Our target was a phage tail assembly protein from Novosphingobium: MTTPAPSTETKPETAPDAYTLEQPIKRDAGDVTQITLRKPLAGELRGIKVGDLINGDVSSVLAVLPRIASPFITEQEAAQLDPADLAEVAGRITGFFLTSAQKTLIAQMTGAG

We began with this nanobody: QVQLQESGGGLVQPGGSLRLSCAASGDIFDNLPTGWYRQAPGHQRELVAVKINRRKTAYTESVKGRFTISRDNARKMVYLQMNSLKPEDTAVYYCNAVVIYQTEDELIEEEYWGQGTQVTVSS

Numbering runs sequentially along each chain, not by an antibody scheme. All structures and binding changes came from computation, not the lab.

The binder's CDR3 lay along the target's 40s loop. Its Gln102 hydrogen-bonded to the backbone there, Ile100 and Leu107 met hydrophobic side chains, and Asp105 and Glu109 paired with target Arg46 and Lys39. CDR1 and Asn53 sat by target Ile54 and Asn55, while other CDR2 residues and framework Leu47 faced the target's last helix. This was our first working design.

## Mutant 1

With Leu32Arg, Ala58Val and Gln102Asp in place, predicted binding was far worse. No reliable complex emerged. Aspartate is shorter than glutamine and cannot normally donate hydrogen bonds, so it may have failed the target's backbone, though we cannot separate the substitutions.

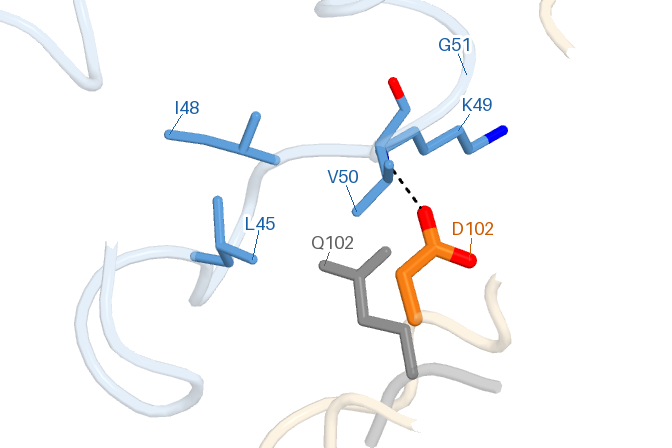
Gln102Asp beside target Leu45, Ile48 and Val50, with the old side chain gray, the new orange and the target blue. Only one of the repeated predictions is pictured each time, with dashes for its possible hydrogen bonds; the description keeps to bonds found in a majority of the models.

## Mutant 2

Once Asp105Trp, Glu106His and Glu111Ile were made, the predicted interaction was undermined. Tryptophan gave up the salt bridge to target Arg46 for a glancing contact, a possible cause. The other two positions stayed peripheral.

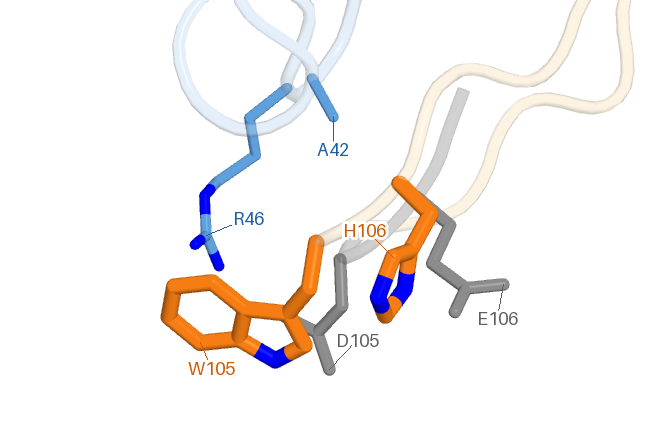
Asp105Trp and Glu106His near target Ala42 and Arg46.

## Mutant 3

Asn53Gln, Val98Pro and Leu107Met left the modelled hold much looser, with no trustworthy placement. Asn53 had bonded to target Ile54's backbone, and Leu107 had rested against target Ala42 and Leu45. Proline may also have distorted the base of CDR3.

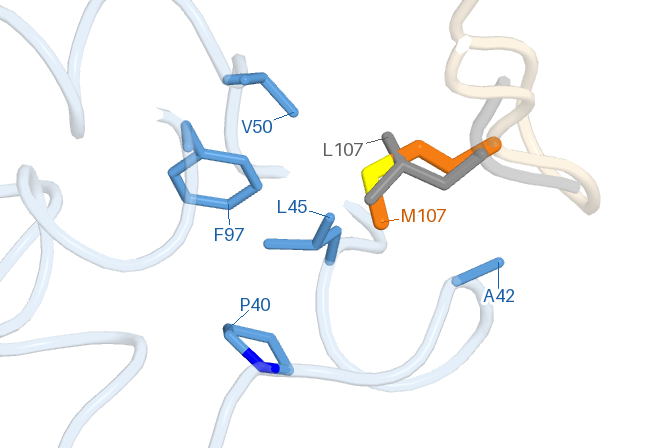
Leu107Met among target Ala42, Leu45 and Phe97.

## Mutant 4

Leu32Val and Glu109Gln made a tighter predicted partner, our new working design. The contacts hardly explain it: the salt bridge to target Lys39 went, as did one of binder Gln102's backbone bonds, while binder Val98 settled against target Thr99. That salt bridge was apparently dispensable.

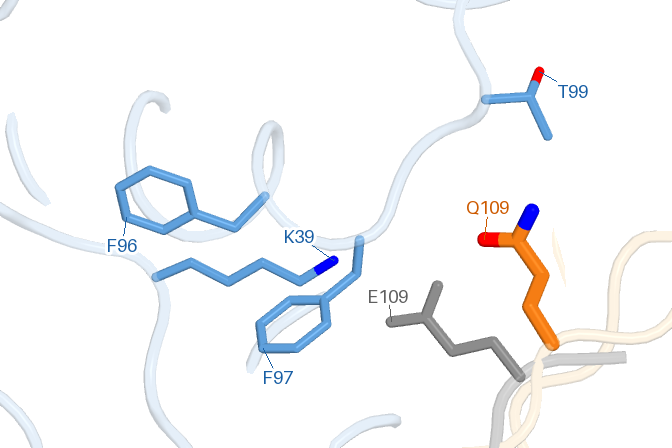
Glu109Gln near target Lys39, Phe97 and Thr99.

## Mutant 5

With Ile52Val, Lys56Leu and Asp105Arg, predicted binding improved, and we kept all three. The smaller Val52 retained only target Leu98. Leu56 met target Ile106 as lysine had, perhaps suiting that greasy surface better without a charge. Position 105 had already lost its salt bridge and remained marginal.

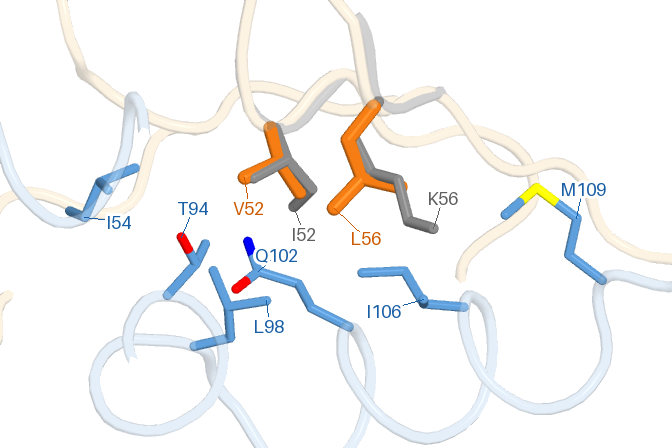
Ile52Val and Lys56Leu by target Leu98 and Ile106.

## Mutant 6

Ile28Asp, Val52Leu and Arg105Asp weakened the predicted interaction. Leu52 reached further, to target Gln102 and Ile106, but binder Leu56 lost Ile106, suggesting that the two leucines competed for space. Positions 28 and 105 made little or no contact.

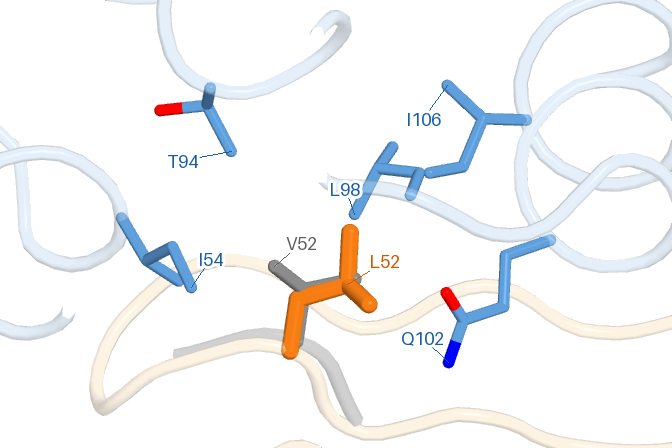
Val52Leu facing target Leu98, Gln102 and Ile106.

## Mutant 7

Ile28Asp, Asn31Phe and Pro33Met tightened the modelled hold, giving the next working design. The binder repositioned itself. Met33 reached target Gln102 and Ile106, Asp30 bonded to target Gly51's backbone, and Val32 met target Ile54, although binder Leu47 and Val50 gave up contacts. Phe31 merely brushed the target and Asp28 stayed clear, so the gain may reflect the reseating of CDR1 as a whole.

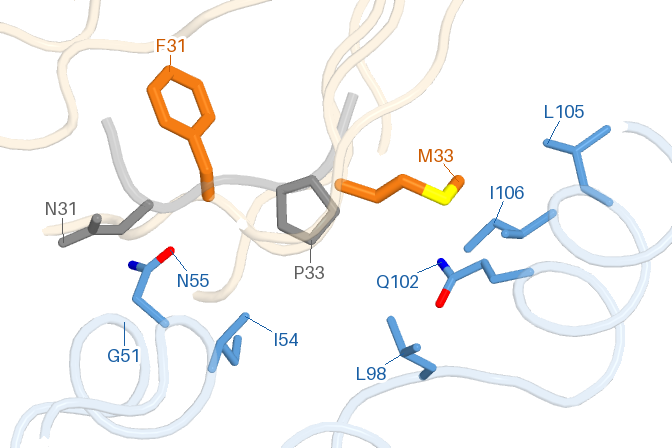
Pro33Met and Asn31Phe with target Ile54, Gln102 and Ile106.

## Mutant 8

Ala58Ile and Gln102Glu produced a much looser predicted partner. Ile58 touched more of the target's last helix, but Glu102 lost the bond to target Ile48's backbone. Glutamate has glutamine's shape without its donor group, which probably matters beside backbone carbonyls.

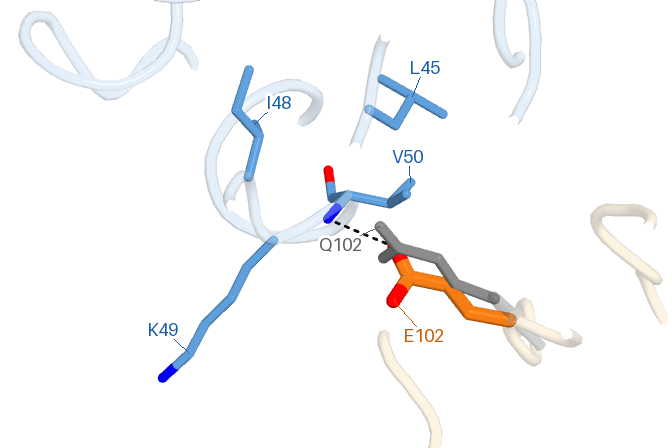
Gln102Glu against target Ile48 and Val50.

## Mutant 9

With Leu56Phe, Ala58Tyr and Leu107Lys, predicted binding fell sharply. Phe56 left target Ile106 for Gly91 and Thr94, and Lys107 brought charge into a hydrophobic patch. New polar contacts appeared, but binder Gln102 and Glu104 each lost a backbone bond, as though the added bulk had displaced CDR3.

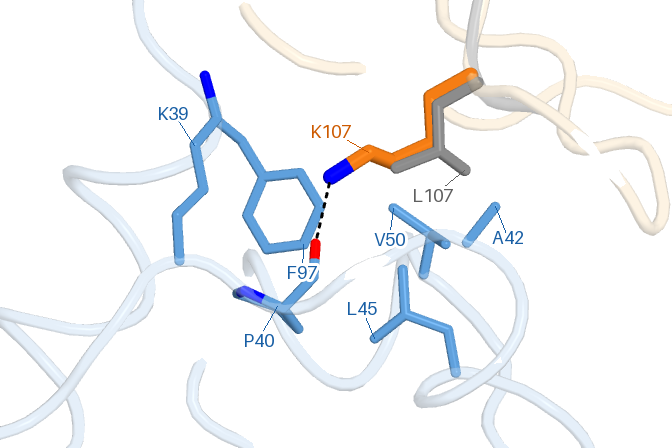
Leu107Lys near target Pro40, Leu45 and Phe97.

## Mutant 10

Once Phe31Val, Leu56Phe and Ala58Val were made, the predicted interaction weakened. Phe56 again abandoned target Ile106, and binder Met33 lost it too, which may explain the decline. Neither valine added contact.

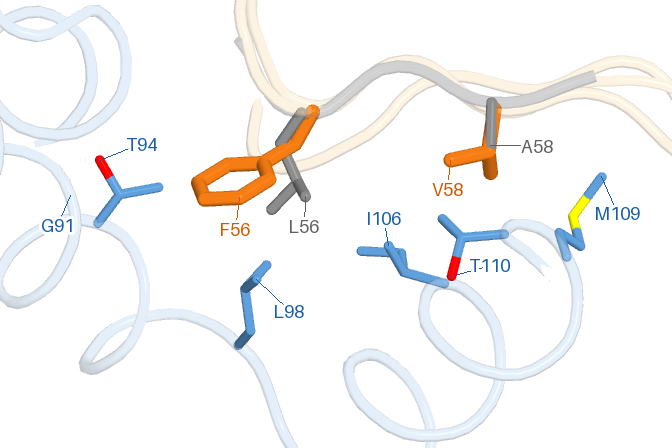
Ala58Val and Leu56Phe near target Thr94, Ile106 and Met109.

## Mutant 11

Val52Leu, Arg105Asp and Leu107Ile left the modelled hold far looser, even with the salt bridge to target Arg46 restored. Leu52 spread out, and Leu56 again lost target Ile106. Ile107 kept target Leu45 but missed Ala42 and Phe97, suggesting that shape matters here as well as hydrophobicity.

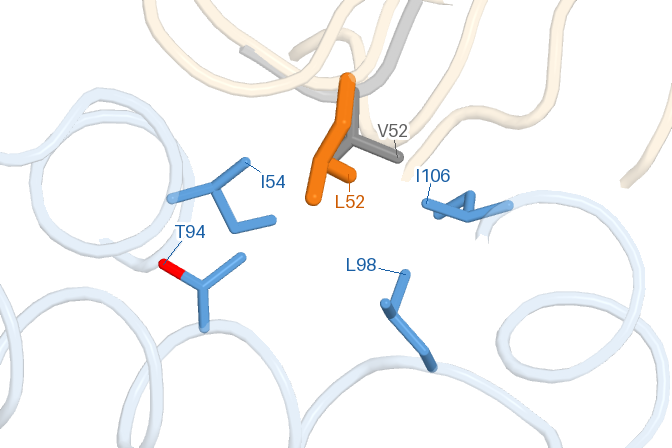
Val52Leu among target Ile54, Thr94, Leu98 and Ile106.

## Mutant 12

Phe31Gly, Thr103Asn and Arg105His gave a looser predicted partner. All three positions only grazed the target, yet the binder moved, Asp30 rearranged its hold on target Gly51, and Val32 left target Ile54. Glycine may have made CDR1 too flexible.

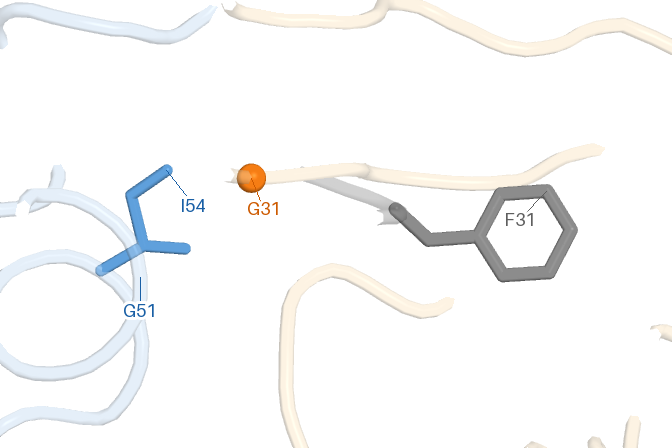
Phe31Gly near target Gly51 and Ile54, with the old binder overlaid on the new pose.

## Mutant 13

With Asp30Arg, Ala58Phe and Arg105Asn, predicted binding was worse. Asp30 had formed a salt bridge with target Lys49; arginine put like charges together. Phe58 reached target Ile106 while binder Met33 and Leu56 lost it, seemingly a poor trade.

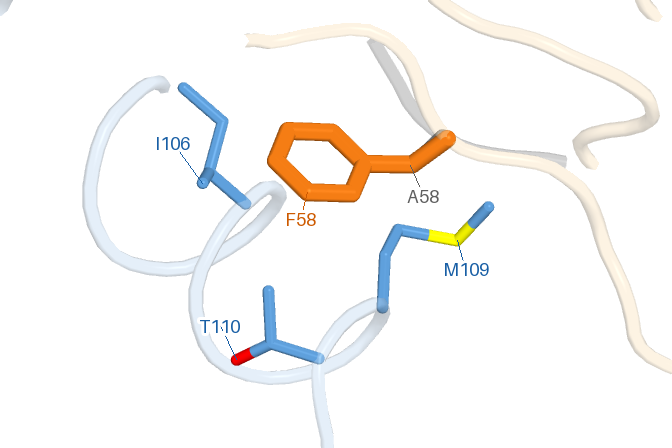
Ala58Phe against target Ile106, Met109 and Thr110.

## Mutant 14

Phe31Trp, Val52Trp and Arg55Ile severely undermined the predicted interaction. Trp52 reached target Ile106, but Leu56 lost that contact and Asn53 lost its bond to target Ile54, consistent with crowding in CDR2. Trp31 and Ile55 offered little or no contact.

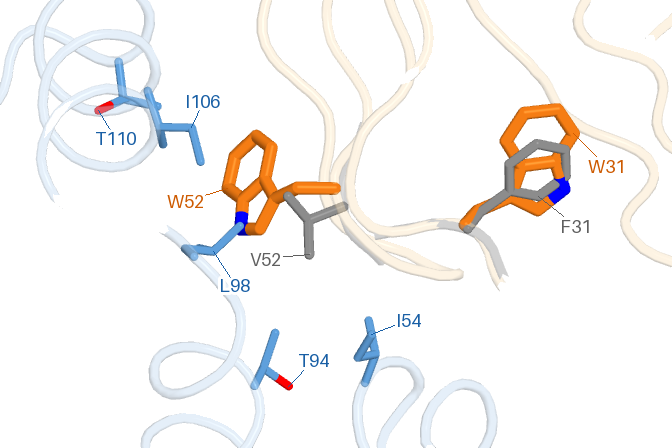
Val52Trp and Phe31Trp near target Ile54, Leu98 and Ile106.

## Mutant 15

Asn53Gln, Arg55Asn and Val98Leu left the modelled hold much looser. Asn53 had bonded to both target Thr94 and the backbone of Ile54. Glutamine, one carbon longer, made neither bond, suggesting a need for precise reach. New hydrophobic contacts elsewhere did not compensate.

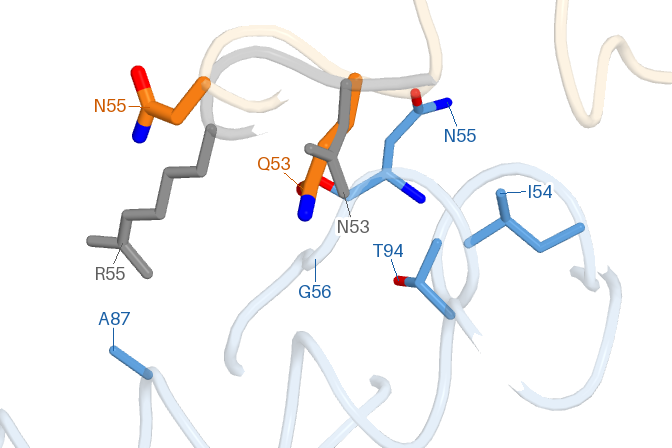
Asn53Gln and Arg55Asn near target Ile54, Asn55 and Thr94.

## Mutant 16

Asn53Leu, Arg55Trp and Ile100Leu made a far looser predicted partner. Leu53 nestled against target Ile54, Thr94 and Leu98, Trp55 also met Thr94, and Leu100 kept target Val50. But leucine cannot supply asparagine's hydrogen bonds, and CDR1 lost contacts too; either could underlie the drop.

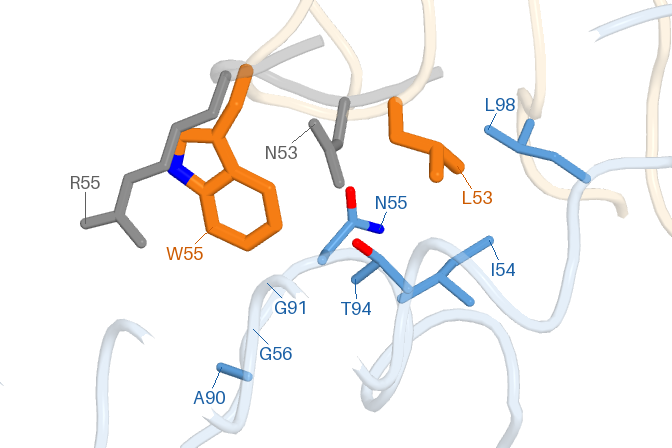
Asn53Leu and Arg55Trp around target Ile54, Thr94 and Leu98.

## Mutant 17

With Asn53Tyr, Tyr59Ile and Glu104Val, predicted binding was far worse. Tyr53 leaned on target Ile54 without hydrogen bonding. Val104 lost both the backbone bond to target Gly43 and the salt bridge to Arg46. Position 59 stayed peripheral, so the two lost polar anchors seem the likelier cause.

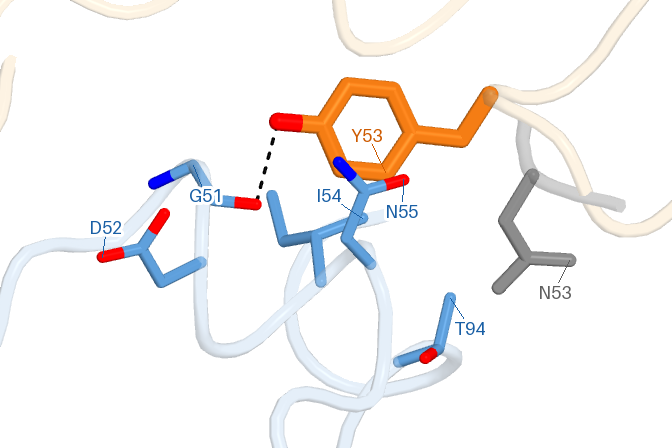
Asn53Tyr beside target Ile54, Asn55 and Thr94.

## Mutant 18

Once Tyr59Phe, Thr103Pro and Leu107Ala were made, the predicted interaction weakened. Alanine could not reach target Ala42, Leu45 or Phe97, which leucine had covered. Glu104 also lost its backbone bond, perhaps because the neighboring proline reshaped the loop.

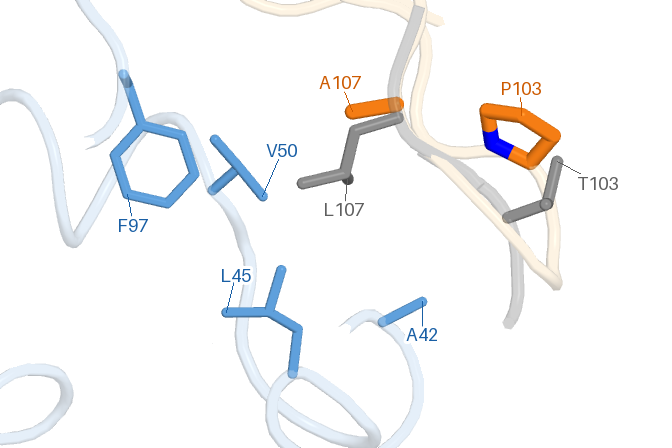
Leu107Ala and Thr103Pro near target Ala42, Leu45 and Phe97.

## Mutant 19

Val98Thr and Glu104Asp left the modelled hold about as it was, and we did not adopt them. Thr98 gained a hydrogen bond to target Gln102, while Leu107 lost target Phe97. The shorter Asp104 kept its backbone bond to target Gly43 but lost Arg46. Either these changes offset each other or none mattered much.

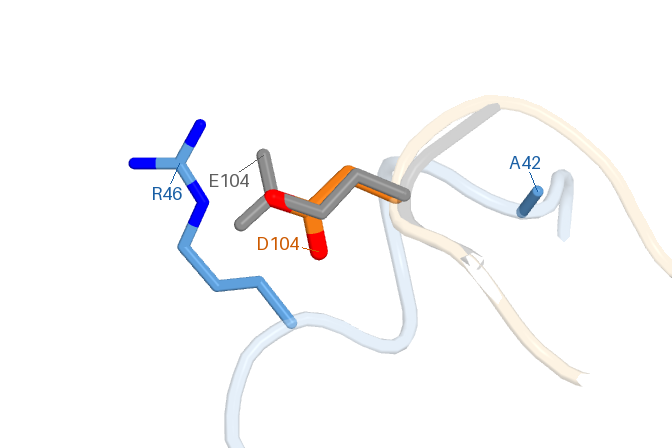
Glu104Asp near target Ala42 and Arg46.

## What the target wants

The best design was mutant 7, with a confidently modelled interface and far better predicted binding than the start. It carried Ile28Asp, Asn31Phe, Leu32Val, Pro33Met, Ile52Val, Lys56Leu, Asp105Arg and Glu109Gln: QVQLQESGGGLVQPGGSLRLSCAASGDDFDFVMTGWYRQAPGHQRELVAVKVNRRLTAYTESVKGRFTISRDNARKMVYLQMNSLKPEDTAVYYCNAVVIYQTERELIQEEYWGQGTQVTVSS

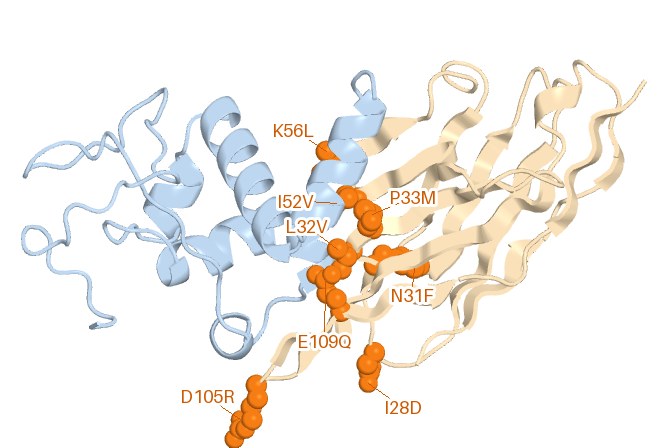
The final complex, with the target pale blue, the binder pale orange and side chains changed from the start as orange spheres.

Our substitutions always came in groups, so individual preferences remain inferences. The predictions favored well-fitted polar anchors on the binder: Gln102 for the backbone of target Ile48 and Val50, Asn53 for target Ile54 and Thr94, and an acid at 30 beside target Lys49. An acid at 104 was compatible too, though its backbone bond to target Gly43 may matter more than its salt bridge.

Around those anchors, they favored moderately sized hydrophobic side chains: Leu107 on target Ala42, Leu45 and Phe97, Ile100 on Val50, Val32 on Ile54, and Met33 and Leu56 sharing Ile106. Smaller residues suited the neighboring positions, with Val52 against target Leu98 and Ala58 against Met109.

They argued against enlarging binder positions 52 and 58, an aromatic ring at 56, an acid at 102, a positive charge at 30, and replacing Asn53 or Leu107. Bulkier side chains often touched more of the target while their neighbors lost contacts, and those designs were predicted to bind less well.